User: The target is bS16, a small ribosomal subunit protein from bacteria, and the binder is a nanobody, numbered sequentially along the chain shown.

Target sequence: MVVIRLARGGAKNRPFYNIVVTDSRNRRDGRFIERVGFYNPVAAEGSERIRLNSDRLAYWTGVGAQVSDAVAKLLKQQAA

Starting nanobody sequence: EVQLVESGGGLVQAGGSLRLSCVASGIDVKYAFLAWYRQPPGNERDWVATIYSSTPLYADSVKGRFTVSRDNAKNTLYLQMNSLEPEDTATYYCWDVLDRIWGQGTLVTVSS

In silico complex, binder last:
């Protein structure tokens, strides 16, 4: 099953998340199919906190990818 | 509670046009992640189009014939269907991607 989820990167105490398309059977933070954005909760002022590739998100959801709850929250926050 | 209600389906001759509506409540269509799907008789649901942000994306089979748009004042998503073919016969569903809510569907029948 294909899922769009957060994949943690960054350093200890400096979290950074890639928004990735992956097979749900893969371990989190492992292999993924495509990166479709990022979320940097500790972004400095003037730096991008979230970036979304709307076309790729639309494509993957259109072919049946599920959106994880964590990503859904981010997308709702950005859309509102 | 999010609700989606489709309407505008009906019988139409091949080559004709039809506009479907998806009236939303519990969300703001202006900011929503919405899609149109269709289910031909006896088949699985197929993706038709998605709109998130300002740019819609279409399945290859409908590109150039179907157009998605929004009316924010009426909180409604539209699917304008032109140059309809018998293969477009299906029940059409509105889908809220992030809340995982389906509408009840509206039937479109395209006769030859």
């Amino acid at each position: 099953m294909v899922v769009i989820r957060l994949a943690r990167g960054g350093a200890k105490n400096r979290p950074f998340y890639n928004i990735v398309v992956t097979d749900s059977r893969n371990r989190r933070d492992g292999r993924f199919i495509e990166r479709v954005g990022f979320y940097n909760p500790v972004a400095a002022e003037g730096s991008e906190r979230i970036r979304l590739n709307s076309d790729r998100l639309a494509y993957w959801t259109g072919v049946g990818a599920q959106v994880s709850d964590a990503v859904a929250k981010l997308l709702k926050q950005q859309a509102a | 509670e999010v609700q989606l209600v489709e309407s505008g389906g009906g019988l139409v001759q091949a080559g004709g046009s039809l506009r479907l509506s998806c009236v939303a409540s519990g969300i703001d269509v202006k900011y929503a992640f919405l899609a149109w799907y269709r289910q031909p008789p006896g088949n699985e649901r197929d993706w038709v189009a998605t709109i998130y942000s300002s740019t819609p994306l279409y399945a290859d089979s409908v590109k150039g014939r179907f157009t998605v748009s929004r009316d924010n004042a009426k909180n409604t998503l539209y699917l304008q269907m032109n140059s309809l073919e018998p293969e477009d016969t299906a029940t059409y569903y509105c889908w809220d991607v992030l809340d995982r809510i389906w509408g009840q569907g509206t039937l479109v029948t395209v006769s030859s």

Reply: Everything discussed here, structures and binding effects alike, is computed; nothing has been measured in a laboratory.

User: The first mutant is D99->Y, in CDR3. What does D99 do in the starting design, and what happens when it becomes Y?

Reply: The nanobody's D99 forms a salt bridge with the target's K76. With Y there, predicted affinity rises, so this mutant becomes the incumbent. Y99 gives up the charge pairing but still packs against K76. A likely reason is that the aromatic ring can rest on the lysine's long carbon chain, making up for the lost salt bridge. Elsewhere, the nanobody's Y52 loses its contact with the target's L52.

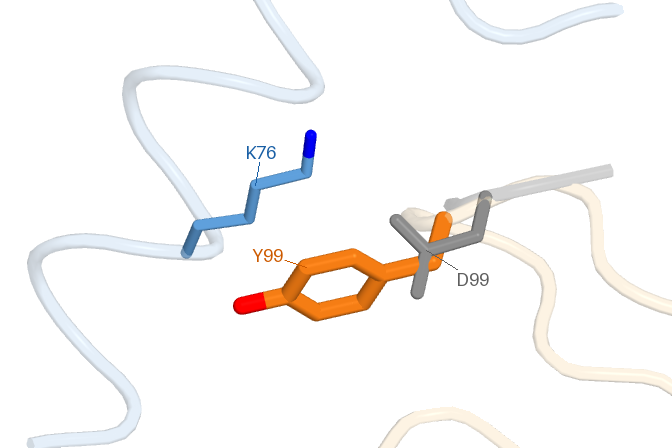
D99->Y beside the target's K76, with the old side chain in gray, the new one in orange and the target in blue. These views use one predicted model apiece and draw its polar contacts as dashes; the text goes by what most predictions agree on, which may be fewer bonds.

User: Next door in CDR3, R100 changes to H. What is R100 holding?

Reply: Two things at once: its side chain hydrogen-bonds to the backbone of the target's V67 and forms a salt bridge with the target's D69. With R100->H, predicted affinity falls sharply, and the incumbent stays. The model finds no reliable placement for the mutant, so there are no new contacts to read. Probably H is too short, and too weakly charged, to do both of arginine's jobs.

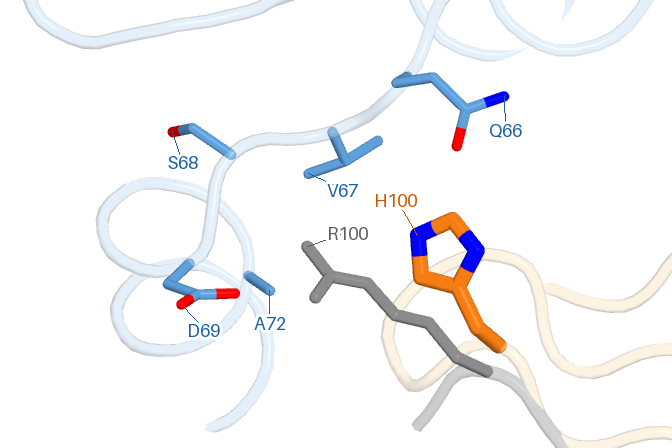
R100->H laid onto the earlier design's pose, near the target's V67, S68 and D69.

User: Now L98->I, also in CDR3. Both residues are greasy and the same size, so does it matter?

Reply: In the incumbent, L98 packs against A72, L75 and K76, all on a target helix. The change looks mild, yet the predicted affinity drops by a large margin and the incumbent is kept. The mutant has no trustworthy modelled pose. Since size and greasiness are matched, the likeliest difference is shape: I branches closer to the backbone than L does, and this spot may not accept that.

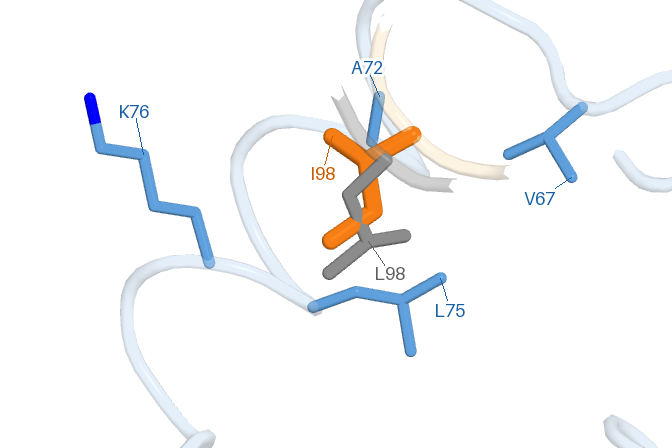
L98->I near the target's A72, L75 and K76.

User: Turning to CDR2, what about Y52->S?

Reply: Y52 lies against two target residues in the incumbent, S54 and L57. Replacing it with S brings a large fall in predicted affinity, so the incumbent is unchanged. No dependable pose emerges. The plausible reason is simple: S is far too small to cover the surface that the tyrosine ring covers.

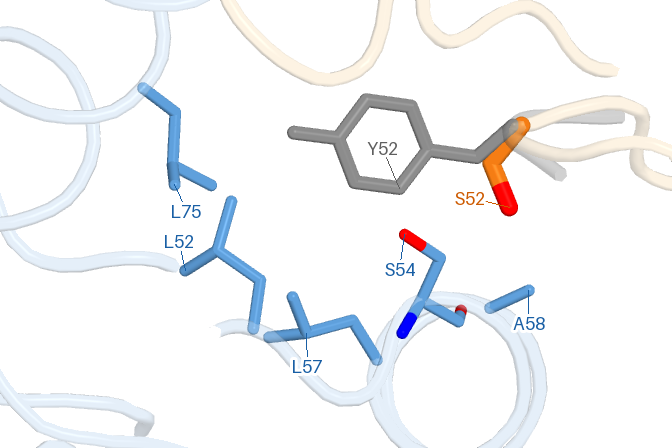
Y52->S laid onto the earlier design's pose, near the target's S54 and L57.

User: Then Y52->F keeps the ring and removes only the hydroxyl. How does that one do?

Reply: The residue being replaced is the same Y52, packed on the target's S54 and L57. Even so, predicted affinity falls sharply, and the incumbent carries on. Again the model can't place the mutant with confidence. The hydroxyl seems to matter, but the incumbent's contacts show no hydrogen bond from it to the target, so they don't explain why.

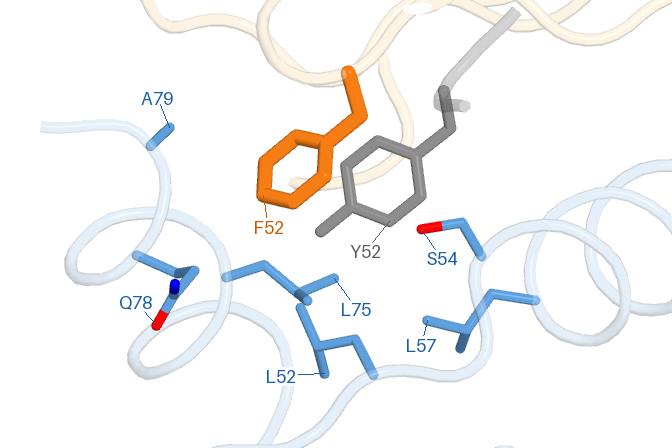
Y52->F near the target's S54 and L57.

User: And Y52->H, a smaller ring that is also polar?

Reply: Once more the contacts at stake are those with the target's S54 and L57. Predicted affinity falls, though less steeply than with S or F, and the incumbent remains. This mutant does get a pose: H52 packs on S54 and hydrogen-bonds to it, but the contact with L57 is gone. The smaller, more polar ring probably gives up greasy contact that one hydrogen bond doesn't repay.

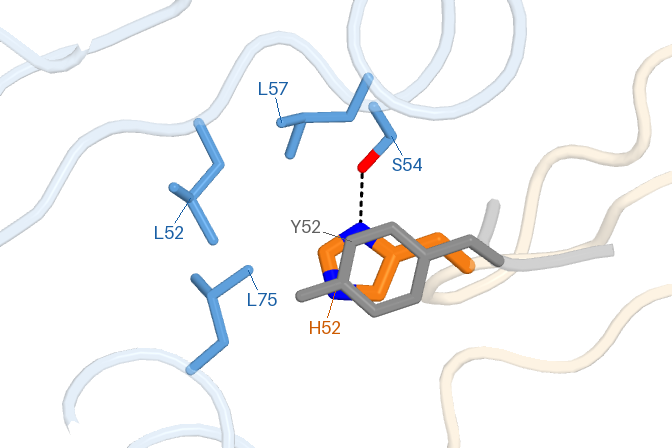
Y52->H near the target's S54 and L57.

User: T50->Q is another CDR2 change. What does T50 touch?

Reply: The nanobody's T50 packs against A58, a small residue on a target helix. When it becomes Q, predicted affinity falls by a large margin; the incumbent holds. The model offers no reliable pose. Q is longer and bulkier, so the likely trouble is a lack of room where a compact side chain had been sitting against alanine.

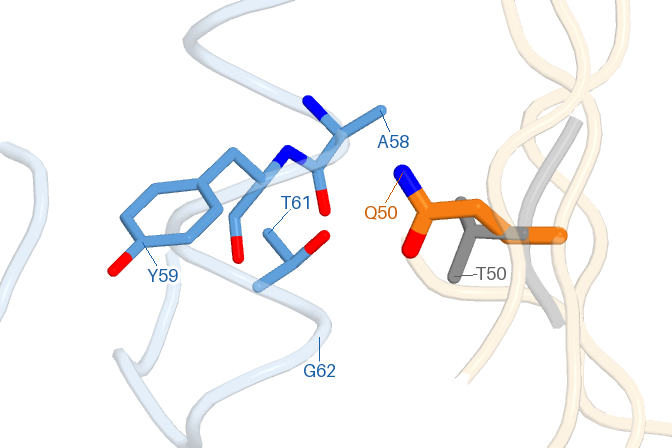
T50->Q laid onto the earlier design's pose, near the target's A58.

User: In CDR1, Y31 changes to T. What is the tyrosine doing there?

Reply: Y31 packs on the target's A79, towards the end of the chain. With T in its place, predicted affinity rises, and this mutant is the new incumbent. Yet T31 makes only a fleeting contact with A79, and the nanobody's L98 loses its contact with the target's A72. The contacts therefore don't explain the gain. What they do suggest is that the tyrosine's packing on A79 wasn't essential.

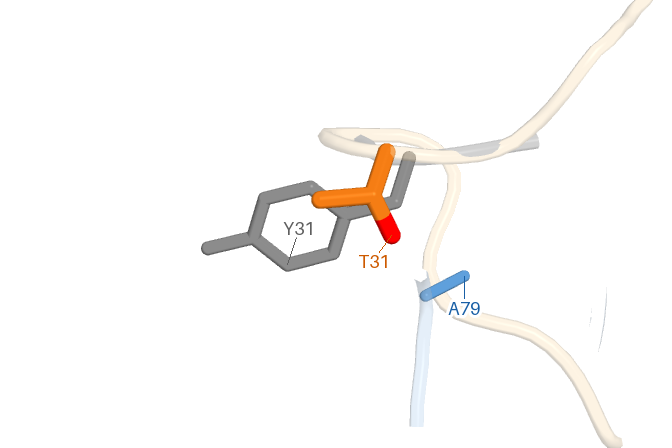
Y31->T near the target's A79.

User: V97->T, in CDR3, swaps two side chains of similar size. What's at stake?

Reply: V97 packs on the target's T61. The change to T sends predicted affinity down sharply, leaving the incumbent in place, and no confident placement is found. Because the sizes are so close, polarity is the natural suspect: T puts a hydroxyl where V has only a greasy methyl group.

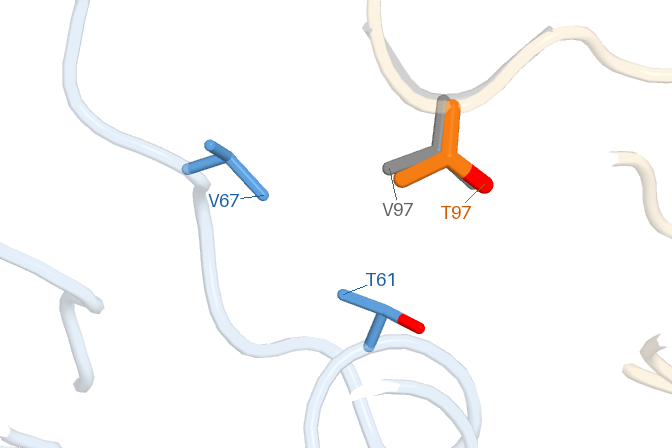
V97->T laid onto the earlier design's pose, near the target's T61.

User: The next mutant carries two changes, L57->I/Y99->H, one in CDR2 and one in CDR3. What do the old residues contact?

Reply: The nanobody's L57 packs on the target's A58 and Y59, while Y99, which came in with the first mutant, packs on K76. With both changes made, predicted affinity rises, so the pair is carried forward in a new incumbent. I57 keeps A58 and Y59 and adds a contact with the target's D55; H99 still packs on K76. The extra contact may help, but the two changes were made together, so the gain can't be assigned to either.

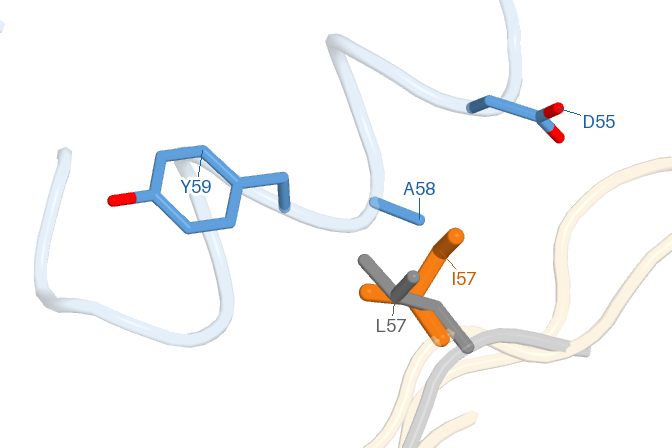
L57->I, from the mutant L57->I/Y99->H, near the target's D55, A58 and Y59.

User: F33->W puts a larger aromatic residue in CDR1. What does F33 cover?

Reply: It covers three residues on the target's helices: L57, A58 and T61. With W, predicted affinity falls sharply, and the incumbent is retained. Here the model does show new contacts: W33 packs on L57, T61, V67 and L75, but no longer on A58, and the nanobody's V97 loses its hold on T61. So more neighbors for one side chain don't mean better predicted binding. The bulkier ring probably disturbs packing around it.

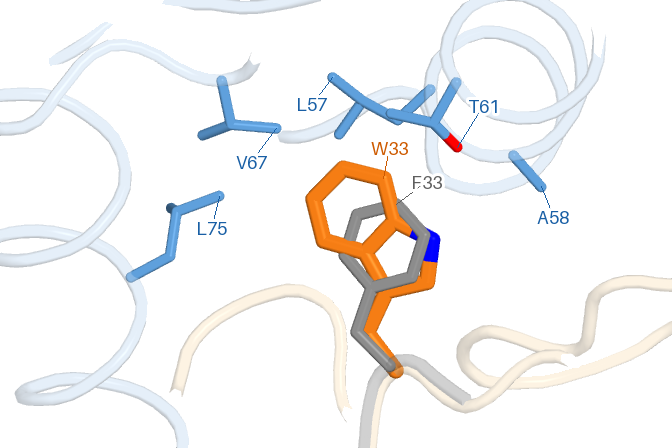
F33->W near the target's L57, A58, T61, V67 and L75.

User: Back at position 52, the change is now Y52->W. Are its contacts still the same?

Reply: They're broader in this incumbent: Y52 packs on the target's L52, S54, L57 and L75. Changing it to W makes predicted affinity fall by a large margin, so the incumbent stands. The mutant has no dependable pose. W is aromatic too, but larger and without the tyrosine's hydroxyl, and either difference could be to blame.

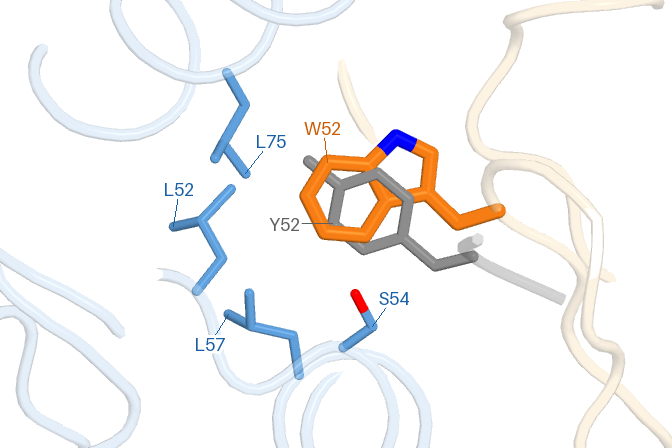
Y52->W near the target's L52, S54, L57 and L75.

User: What about R100->D, which reverses the charge in CDR3?

Reply: R100 still has its two roles, a side-chain hydrogen bond to the backbone of the target's V67 and a salt bridge with D69. The change to D produces a sharp fall in predicted affinity, and the incumbent isn't replaced. No reliable pose is found. The reason is probably charge: a negative side chain would face the target's own negative D69, and repulsion would take the place of attraction.

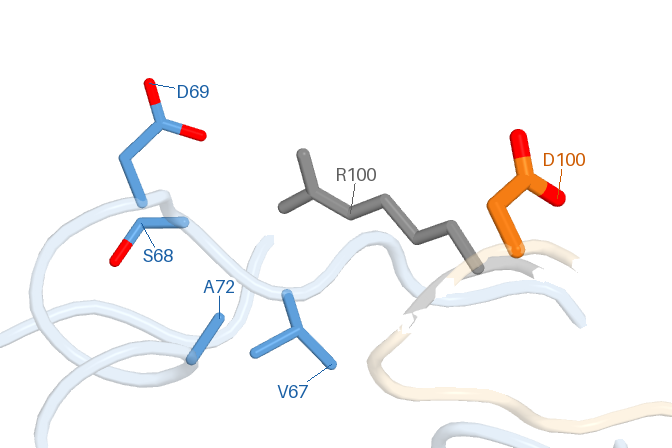
R100->D near the target's V67, S68 and D69.

User: Now V97->T returns, this time joined by a CDR2 change: S53->R/V97->T. What do those two positions do beforehand?

Reply: The nanobody's S53 only grazes the target's S54, while V97 packs on T61. This time predicted affinity holds about level, which isn't enough to displace the incumbent. R53 packs on the target's L52, and T97 now keeps the contact with T61. Also, the nanobody's F33 gains a contact with the target's L75, and its S54 gains a hydrogen bond to the target's D55. Since V97->T alone did far worse, S53->R appears to compensate for it, perhaps because the longer side chain reaches more of the target. S53->R by itself remains untested.

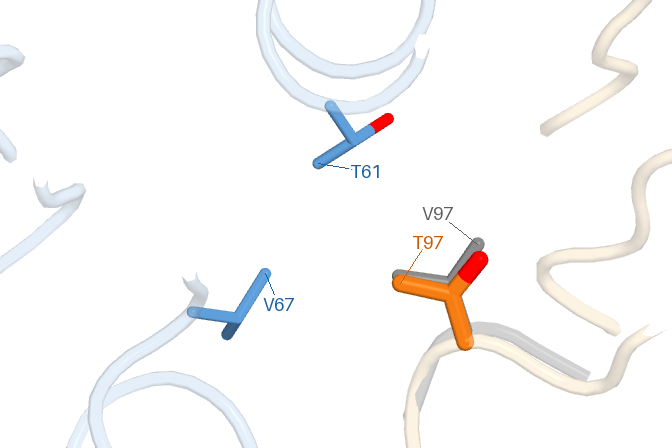
V97->T, from the mutant S53->R/V97->T, near the target's T61 and V67.

User: S54->G, in the nanobody's CDR2, removes a whole side chain. Does the incumbent use it?

Reply: Not in any steady way: the nanobody's S54 has no lasting contact with the target in the incumbent. With G there, predicted affinity barely moves, and the incumbent is kept. G54 has no steady contact either, which fits the result. A side chain that touches little has little to lose.

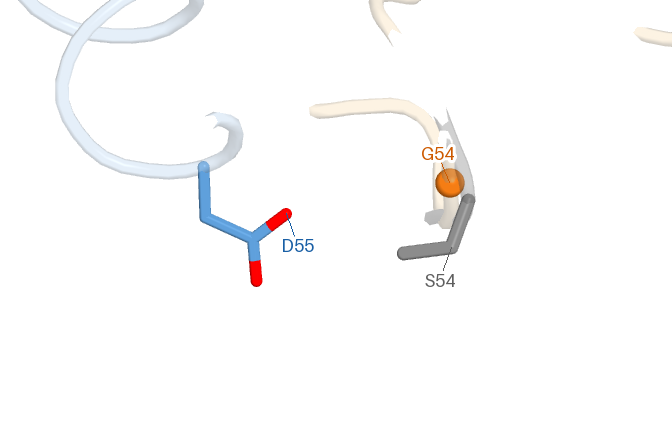
S54->G in the nanobody, near the target's D55.

User: L98->Y tries a large aromatic residue in CDR3. What would it replace?

Reply: It would replace the leucine that packs on the target's A72, L75 and K76. Predicted affinity falls sharply, and the incumbent stays as it is. The model gives no confident pose. Y is both bulkier and more polar than L, so it probably doesn't fit the space that leucine fills.

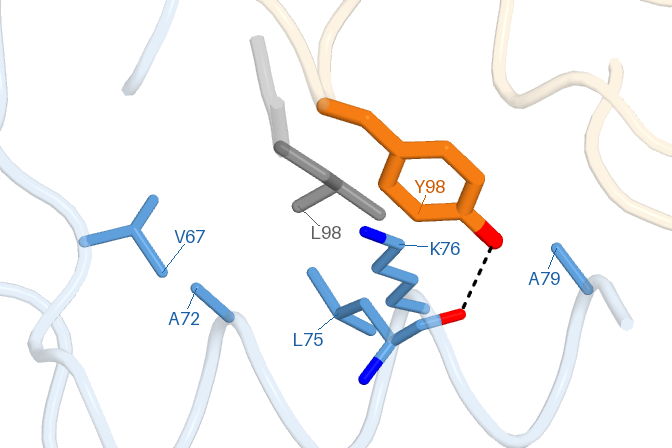
L98->Y near the target's A72, L75 and K76.

User: And the double mutant F33->E/L98->F, in CDR1 and CDR3?

Reply: F33 packs on the target's L57, A58 and T61, and L98 on its A72, L75 and K76, so both changes fall on greasy contacts. Predicted affinity drops by a large margin; the incumbent is unchanged. Neither new side chain can be placed reliably. A negative charge at 33 is poorly suited to greasy surroundings, which probably hurts, but the two changes came together and their shares can't be separated.

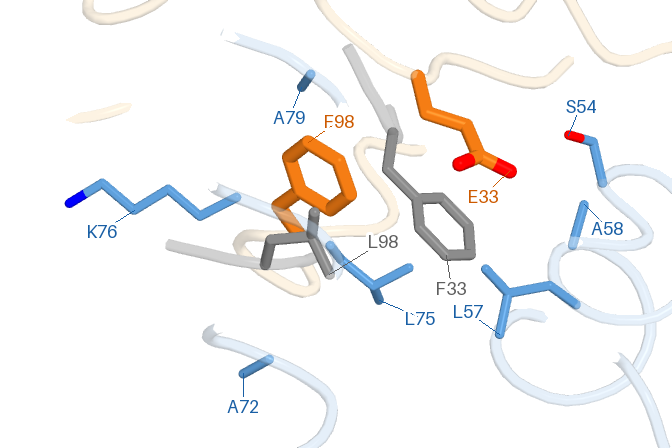
F33->E/L98->F near the target's L57, A58, A72, L75 and K76.

User: Which design stands as the overall best, then?

Reply: It's the incumbent from L57->I/Y99->H. Relative to the start it carries Y31->T, L57->I and D99->H, the last reached by way of Y99. Its predicted affinity is far above the starting design's, and its modelled interface is confident.

Final nanobody sequence: EVQLVESGGGLVQAGGSLRLSCVASGIDVKTAFLAWYRQPPGNERDWVATIYSSTPIYADSVKGRFTVSRDNAKNTLYLQMNSLEPEDTATYYCWDVLHRIWGQGTLVTVSS

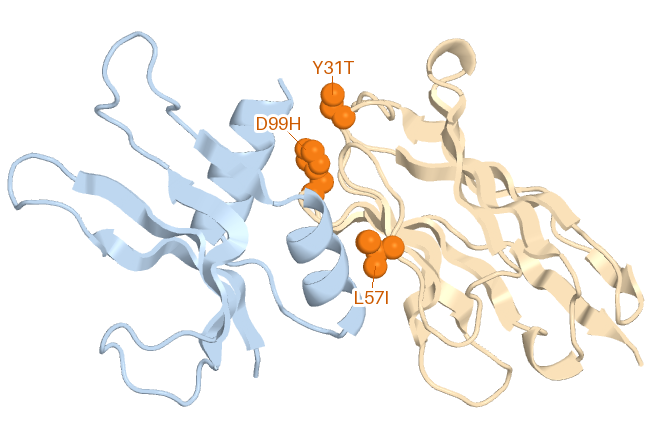
The whole final complex, with the target in pale blue, the nanobody in pale orange and the side chains that differ from the start as orange spheres.

User: So what does this target want from a binder?

Reply: The predictions favor a mostly greasy, closely fitted surface against the target's helices, anchored by one positive charge.

In CDR3, R100 is that anchor. It needs a long, positively charged side chain to reach the V67 backbone and D69, and both H and D do far worse. Beside it, position 98 wants L: I and Y each fail alone, and F fails alongside F33->E. Position 97 favors V against T61; T is tolerated only in company with S53->R.

In CDR1, position 33 favors F over the larger W, and E fares badly in a double mutant. Position 31 is freer, since T is predicted to do better than Y despite touching less.

In CDR2, Y52 is the most demanding residue. S, F and W all bring large predicted losses, and H a smaller one, so the advice is to keep both the ring and its hydroxyl. T50 should stay compact beside A58. Position 57 takes a greasy residue, with I possibly better than L. The nanobody's S54 matters little.

At position 99, a ring against K76 is favored over D's salt bridge. Y is supported on its own; H arrived together with I57, so its own merit is uncertain.

What to avoid, then, is extra bulk at 33, 50 and 98, lost or reversed charge at 100, and the assumption that a similar residue is a safe one. L98->I and Y52->F are small changes with large predicted costs.